Scientist: The target is the flagellum-specific ATP synthase FliI from Rhodospirillales, possibly just one domain of it: MNTIEVGQRVKIPVHLLEAPFPDQVLAMIRCGTKDISGVIGKSEVLGLRGNKGFVAGEVLELKGDNVVLRVTKGLSAGTFSRSGKATLPLAWATENLALDDGA

The starting binder is a nanobody, numbered sequentially along its chain: QVQLVESGGGSVQAGGSLRLSCAASGSTSSILWMGWYRQAPGKQRELVAAITSNGEINYADFVKGRFTISRDNAKNTVYLQMNSLKPEDTAVYYCKATALDPRIPGTTVHYWGQGTQVTVSS

The predicted pose of the binder on its target:
Amino acid sequence: MNTIEVGQRVKIPVHLLEAPFPDQVLAMIRCGTKDISGVIGKSEVLGLRGNKGFVAGEVLELKGDNVVLRVTKGLSAGTFSRSGKATLPLAWATENLALDDGA
Amino acid sequence: QVQLVESGGGSVQAGGSLRLSCAASGSTSSILWMGWYRQAPGKQRELVAAITSNGEINYADFVKGRFTISRDNAKNTVYLQMNSLKPEDTAVYYCKATALDPRIPGTTVHYWGQGTQVTVSS
């Protein structure tokens, strides 16, 4: 996307790996210096194709060189928080996010 | 880069309870999920319960209602509370962790503990 704005609904590309139970996948946002990942239901994955897909998100805040997104709660896994938020580098988001307008 | 140490196994009579612990150390922030598996003599290792880094919990059908998995994030320790034990629960119980591999982005690595024996006598 050329411009990222608060309130935009977006598709976030994810890499998919095996999860412990068959109705789940391990989803990973590969955004450079830090990957964001979590176990989510297969039903949360848009455009599932092999080991790739998208998850829905919403732009909440632009914060310096980063963008804060609301995401499926399983992807906010990390050290502690289950906030349903992910902080991604703005440069990566500009190059990799797509609008989620039903297409 | 992750080490897993199980404890809490032992012998108990049918109907009894045991609590297994699995302490994780090393690069624990990369752990995506942890789980318990068991292997009885002459049988294949089978998943018992798993807990994800975001707190989602799943159980194998055969242990629902009797076992509870939990996690203490401050100690990086996962527990398996086993109640109403039956002789068929006799097995070696293994802790597993699946983590991101920092050397190969986009991949995972699996770590196993050494196992702890659970014996349930009738």
């Amino acid at each position: 996307m050329n411009t990222i704005e608060v309130g935009q609904r977006v598709k976030i590309p994810v890499h998919l790996l095996e999860a412990p139970f068959p109705d789940q996948v391990l989803a990973m946002i590969r955004c450079g210096t830090k990957d964001i990942s979590g176990v989510i239901g297969k039903s949360e994955v848009l455009g599932l194709r092999g080991n790739k897909g998208f998850v829905a998100g919403e732009v909440l805040e632009l914060k310096g060189d980063n963008v804060v997104l609301r995401v499926t709660k399983g992807l906010s896994a990390g050290t502690f928080s289950r906030s349903g938020k992910a902080t991604l580098p703005l440069a990566w988001a500009t190059e990799n996010l797509a609008l989620d307008d039903g297409a | 880069q992750v080490q897993l140490v199980e404890s809490g196994g032992g012998s108990v009579q049918a109907g009894g309870s045991l609590r297994l612990s699995c302490a994780a150390s090393g690069s624990t922030s990369s752990i995506l999920w942890m789980g318990w598996y068991r292997q009885a003599p002459g049988k294949q290792r089978e998943l018992v319960a798993a807990i994800t880094s975001n707190g989602e919990i799943n159980y194998a059908d055969f242990v629902k209602g009797r076992f509870t998995i939990s996690r203490d994030n401050a100690k990086n320790t996962v527990y398996l509370q086993m109640n109403s034990l039956k002789p068929e629960d006799t097995a070696v119980y293994y802790c597993k962790a699946t983590a991101l591999d920092p050397r190969i982005p986009g991949t995972t690595v699996h770590y196993w503990g050494q196992g702890t024996q659970v014996t349930v006598s009738s």

Colleague: All the structures and outcomes here come from computational prediction, with no experimental measurement behind them.

Scientist: Take G55Y+Y59F, with the starting design as the template. Is this candidate a better binder, a worse one, or equivalent?

Colleague: Equivalent, by prediction, so the template stays. Both mutations lie in the binder's CDR2. G55 only grazes the target's R82, whereas tyrosine lies against F80, S81 and R82. Position 59 stays at the fringe of the target's F21 with or without its hydroxyl. The added contact brings the pair no clear gain.

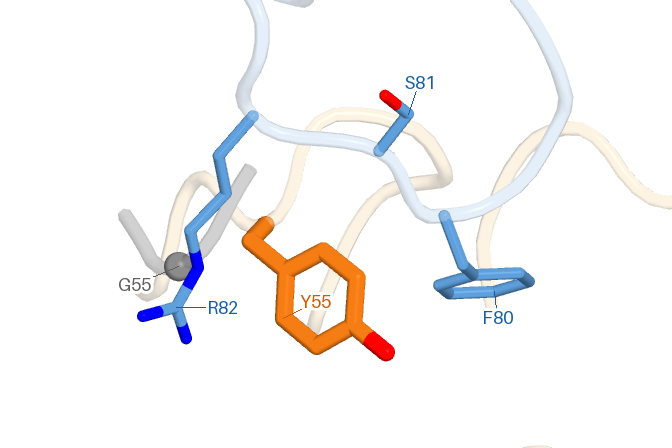
G55Y is shown near the target's F80, S81 and R82, with the old side chain gray, the new one orange and target residues blue. In every panel, a dashed line is a polar contact in that particular model; some don't hold up in repeat predictions, and the text doesn't count them.

Scientist: Does N58D improve predicted recognition of the target?

Colleague: No, predicted recognition worsens. In the template, N58 of CDR2 rests against the target's F21 and hydrogen-bonds to Q24. The candidate has no reliable placement, so its contacts are unknown. Aspartate is nearly the same shape, but it lacks the amide's hydrogen-bond donor and carries a negative charge, which is probably costly to shield from water beside an aromatic ring.

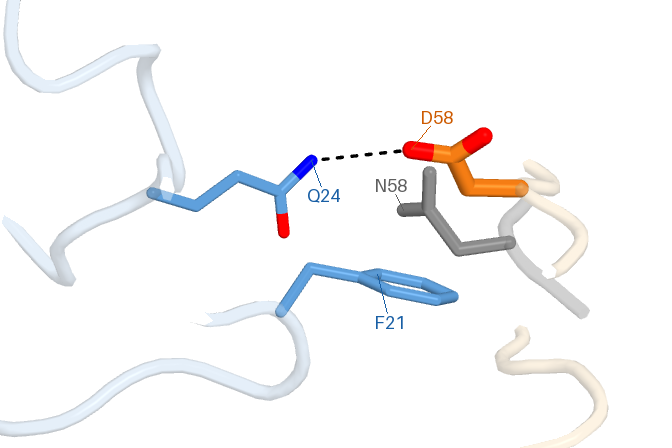
N58D is shown with the target's F21 and Q24.

Scientist: Is N54I an upgrade over the template for binding?

Colleague: No, it's a predicted downgrade. N54, also in CDR2, touches the target's G74 and R82. Its side chain hydrogen-bonds to the backbone of G74, and its own backbone bonds to R82. With isoleucine, no dependable binding arrangement emerges. A branched, nonpolar side chain may be ill suited to these polar surroundings.

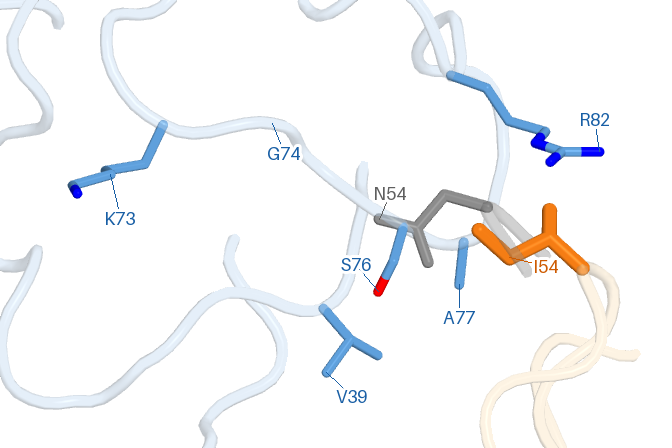
N54I is shown among the target's V39, K73, G74, S76, A77 and R82.

Scientist: After Y59W+T108F, does the binder attach better than before?

Colleague: No, it's predicted to attach far less well. The template's Y59 is marginal to the target's F21, while T108 in CDR3 leans on L17, a target strand residue. The candidate cannot be positioned with confidence. Both mutations add aromatic bulk, so crowding is plausible, but I can't divide the blame between them.

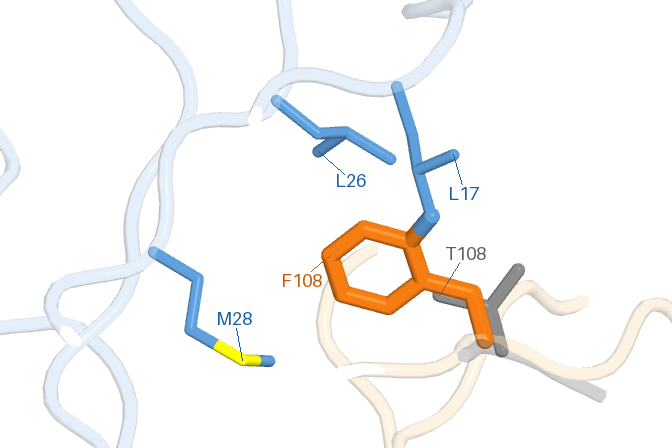
T108F is shown with the target's L17, L26 and M28.

Scientist: How does L100F rate: better, worse or equivalent?

Colleague: Worse, in the prediction. L100 in CDR3 makes a hydrophobic contact with M28 on a target strand. Phenylalanine is hydrophobic too, yet it leaves the docking uncertain. I infer that shape matters here, and that a broad, rigid ring fits against the methionine less comfortably than leucine does.

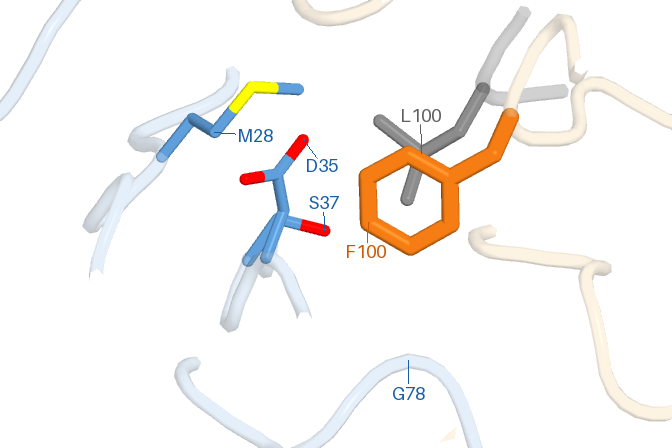
L100F is shown with the target's M28, D35, S37 and G78.

Scientist: Does T52I+N54D give better recognition of the target?

Colleague: No, predicted recognition is essentially unaffected, and the template stays. In CDR2, T52 touches the target's V39, and isoleucine keeps that contact while also reaching P20. D54 remains against R82 but loses the G74 contact and both hydrogen bonds that asparagine makes. A hydrophobic gain may offset a polar loss, or aspartate may simply be acceptable near arginine. Either way, those bonds are dispensable in this combination.

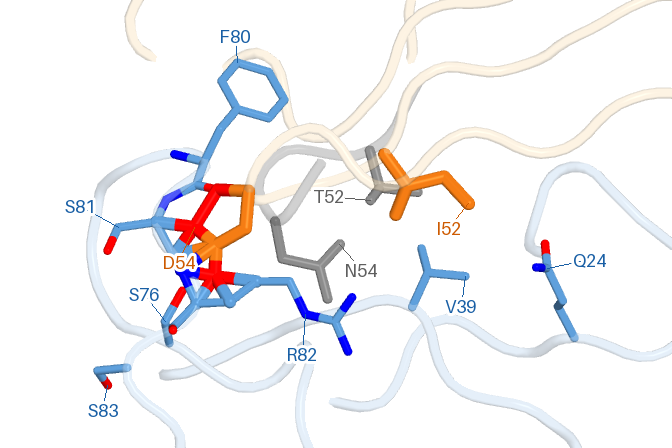
T52I+N54D is shown with the target's Q24, V39, S76, F80, S81, R82 and S83.

Scientist: Would G55N+T108N be an upgrade for binding?

Colleague: No, the model makes it a downgrade. In the template, the binder's G55 skims the target's R82 and T108 sits against L17. The candidate finds no convincing position on the target. Replacing glycine can restrict a loop, and replacing threonine removes a methyl group, but this pair doesn't reveal whether either change is harmful alone.

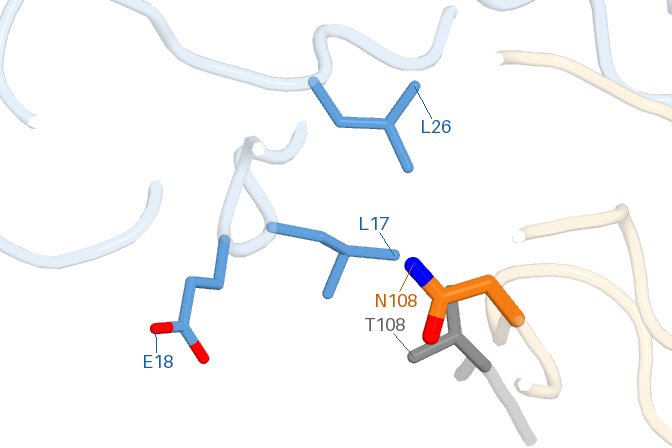
T108N is shown with the target's L17, E18 and L26.

Scientist: With A50M, does the binder attach any better?

Colleague: No, it's expected to attach less well. A50, at the start of CDR2, meets P20 in a target loop, a residue that the binder's W33 and framework L47 also touch. The methionine version gives no trustworthy complex. Alanine's lone methyl group probably leaves room for the proline, and a longer side chain may take up that space.

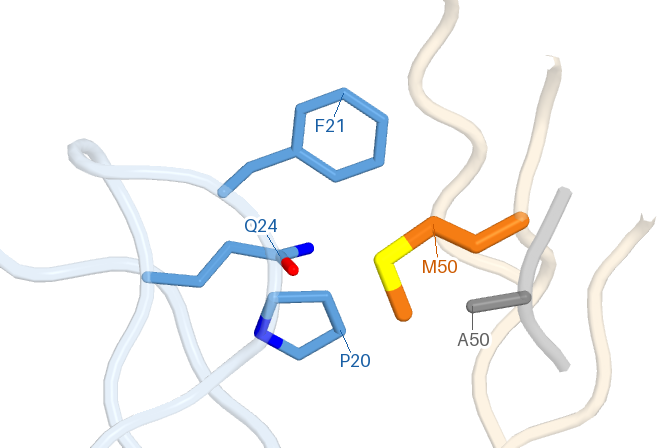
A50M is shown with the target's P20, F21 and Q24.

Scientist: Is T107L a better, worse or equivalent binder?

Colleague: A worse one, as modelled. T107 in CDR3 only brushes the target's L17. Leucine could in principle add hydrophobic contact there, but the model can't settle on where this candidate sits. So faint a starting contact doesn't explain the loss.

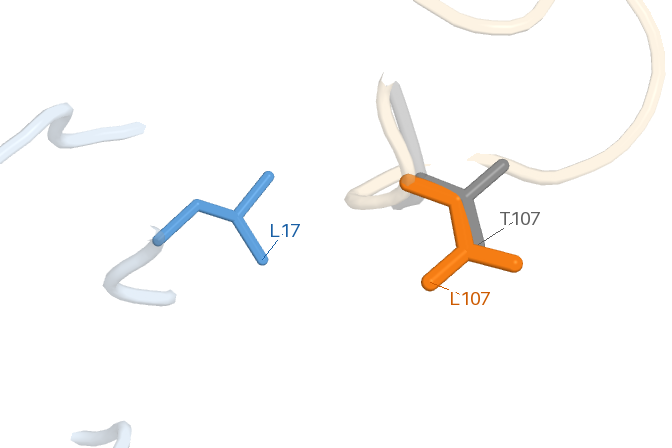
T107L is shown near the target's L17, with the candidate laid onto the template's pose.

Scientist: Is recognition improved by A50E+S53V?

Colleague: No, predicted recognition worsens greatly. These CDR2 positions differ in the template: A50 is up against the target's P20, while S53 hardly reaches A77. The candidate's placement is unresolved. Glutamate would bring both length and charge to a nonpolar spot, which fits the crowding suggested by A50M, though S53V may contribute too.

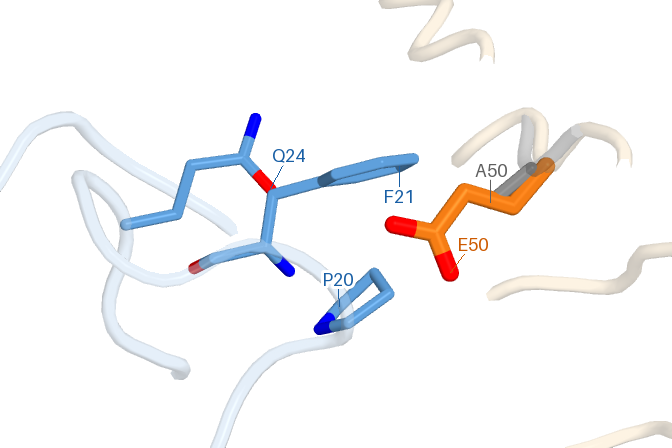
A50E is shown with the target's P20, F21 and Q24, with the candidate laid onto the template's pose.

Scientist: Does W33L upgrade the template's binding?

Colleague: No, it's computed to be a downgrade. W33 in CDR1 lies against the target's P20, and with leucine the binding geometry becomes doubtful. Proline rings often nestle well against aromatic faces. Leucine keeps the hydrophobic character but gives up that wide, flat surface, along with the indole NH, which may be why it falls short.

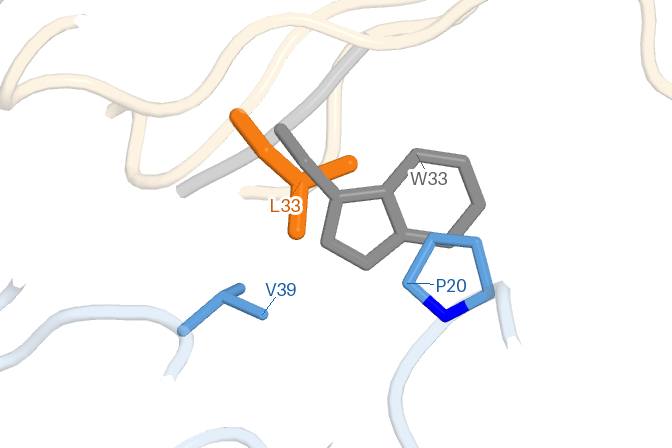
W33L is shown with the target's P20 and V39.

Scientist: Does T108Y make the binder attach better than before?

Colleague: No, the predicted attachment is weaker. The mutation replaces the compact threonine beside the target's L17 with a large ring, and no clear docking results. Here position 108 changes alone, which strengthens the suspicion from the candidate with T108F that aromatic side chains are too bulky for this spot.

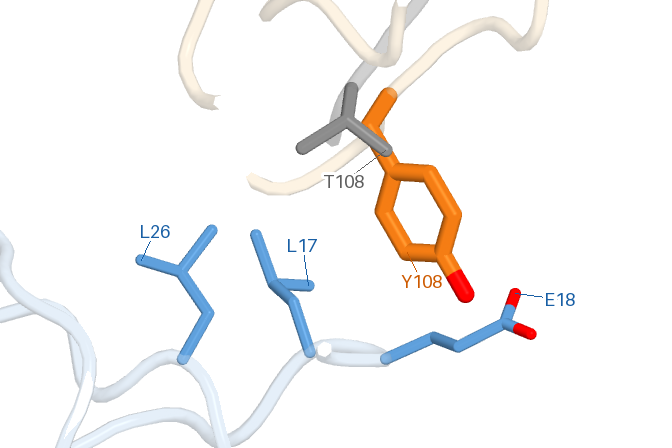
T108Y is shown with the target's L17, E18 and L26.

Scientist: What about W33S+P105N: better, worse or equivalent?

Colleague: Far worse, by prediction. Serine removes the aromatic surface that the binder's W33 offers the target's P20. P105 in CDR3 has only a glancing contact with the target's R30, though proline may stiffen its own loop. The candidate has no well-defined position. Losing tryptophan is a likely factor, given W33L, but P105N's share is unknown.

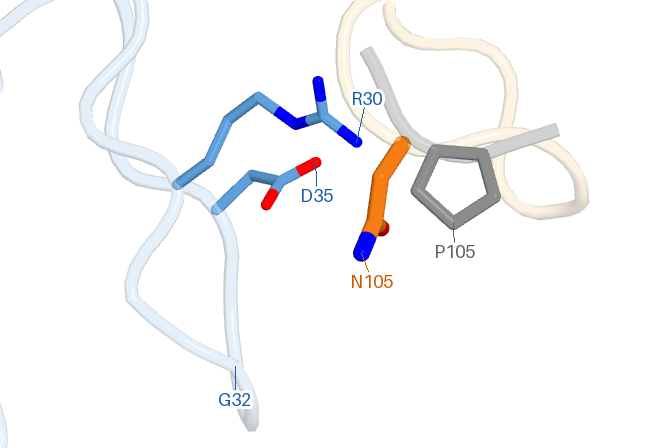
P105N is shown with the target's R30, G32 and D35.

Scientist: Does N58F confer improved recognition?

Colleague: Yes, predicted recognition improves, and this candidate becomes the template. Asparagine touches the target's F21 and hydrogen-bonds to Q24. Phenylalanine gives up that bond but contacts P20, F21, Q24 and V39. The binder also shifts on the target: its T52 leaves V39, while W33 gains contact with E18 and A19 and a hydrogen bond to the E18 backbone.

Together with N58D, this suggests a largely nonpolar patch that is better covered by a ring than approached with a charge. Some of the benefit may come from the repositioned W33.

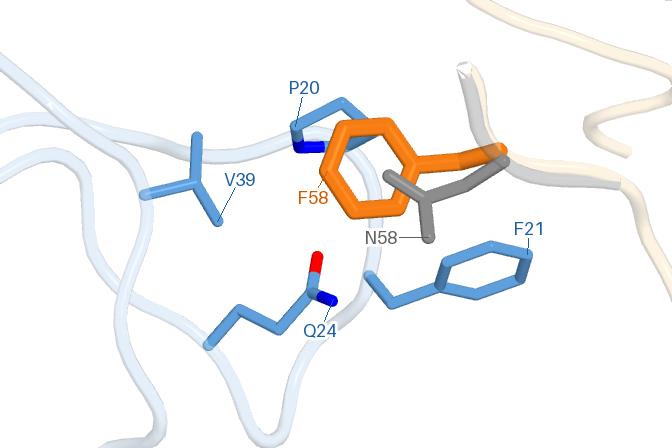
N58F is shown with the target's P20, F21, Q24 and V39, with the old binder laid onto the new pose.

Scientist: Is T98V+H110N an upgrade over the template carrying N58F?

Colleague: Yes, it's a predicted upgrade, and both CDR3 mutations are carried forward. T98 has no consistent contact with the target, and valine just reaches the target's E18. H110 hydrogen-bonds to E18, whereas asparagine makes only slight contact with it. These contacts don't account for the gain. An effect on the shape of CDR3 is possible, and neither mutation can be credited alone.

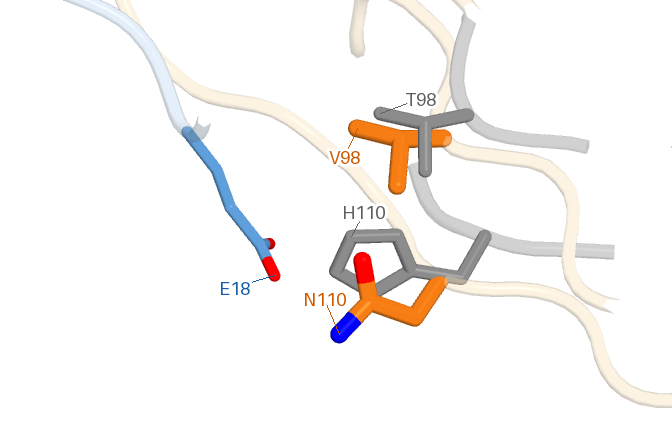
T98V+H110N is shown with the target's E18.

Scientist: After T108N on this template, does the binder attach better?

Colleague: Yes, it's predicted to attach better, and the mutation is kept. Like threonine, asparagine rests against the target's L17, but it adds a hydrogen bond to the backbone of E18. The amide seems to supply a useful polar group without the bulk of a ring. The same mutation appears in the poorer G55N+T108N candidate, so either G55N is the problem there or N108 needs the surroundings that the intervening mutations create.

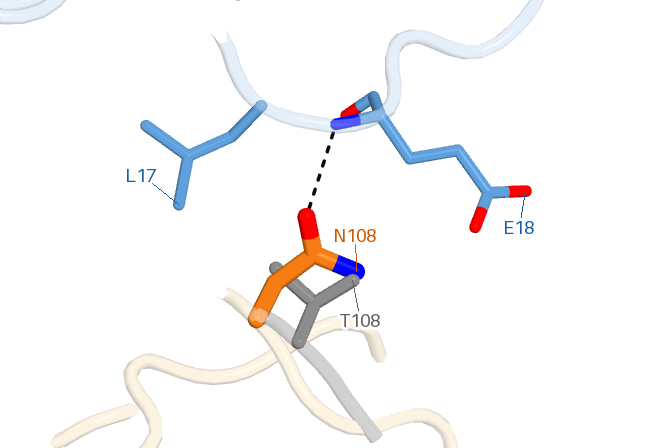
T108N is shown with the target's L17 and E18.

Scientist: Which design is best overall?

Colleague: The one carrying N58F+T98V+T108N+H110N, which is predicted to bind far better than the start, though its modelled interface is only moderately confident: QVQLVESGGGSVQAGGSLRLSCAASGSTSSILWMGWYRQAPGKQRELVAAITSNGEIFYADFVKGRFTISRDNAKNTVYLQMNSLKPEDTAVYYCKAVALDPRIPGTNVNYWGQGTQVTVSS

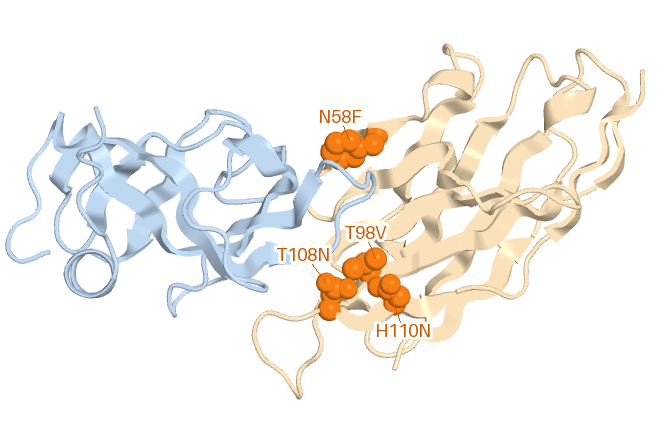
The whole final complex is shown with the target pale blue, the binder pale orange and the side chains that differ from the start as orange spheres.

Scientist: So what does this target want from a binder?

Colleague: The predictions favor a close nonpolar fit around the target's P20 and F21. The binder provides it with aromatic rings at W33 and F58, a small side chain at A50, and the framework's L47. Nearby, its L32 and L100 make hydrophobic contact with the target's M28.

They also favor polar partners for the target's E18. In the final model, the binder's W33 and N108 hydrogen-bond to its backbone, K96 forms a salt bridge with it, and N110 now hydrogen-bonds to it as well. The binder's N54 bonds to the backbone of the target's S37. Of these, K96 is never varied, so its importance is inferred from the structure alone.

Judging from mutations on the starting design, the predictions argue against shrinking W33, enlarging A50, putting a negative charge at 58, placing isoleucine at 54 or leucine at 107, and adding aromatic bulk at 100 or 108. Among the single mutations, a new ring is favored only at 58, where it can spread across the target's P20, F21 and V39.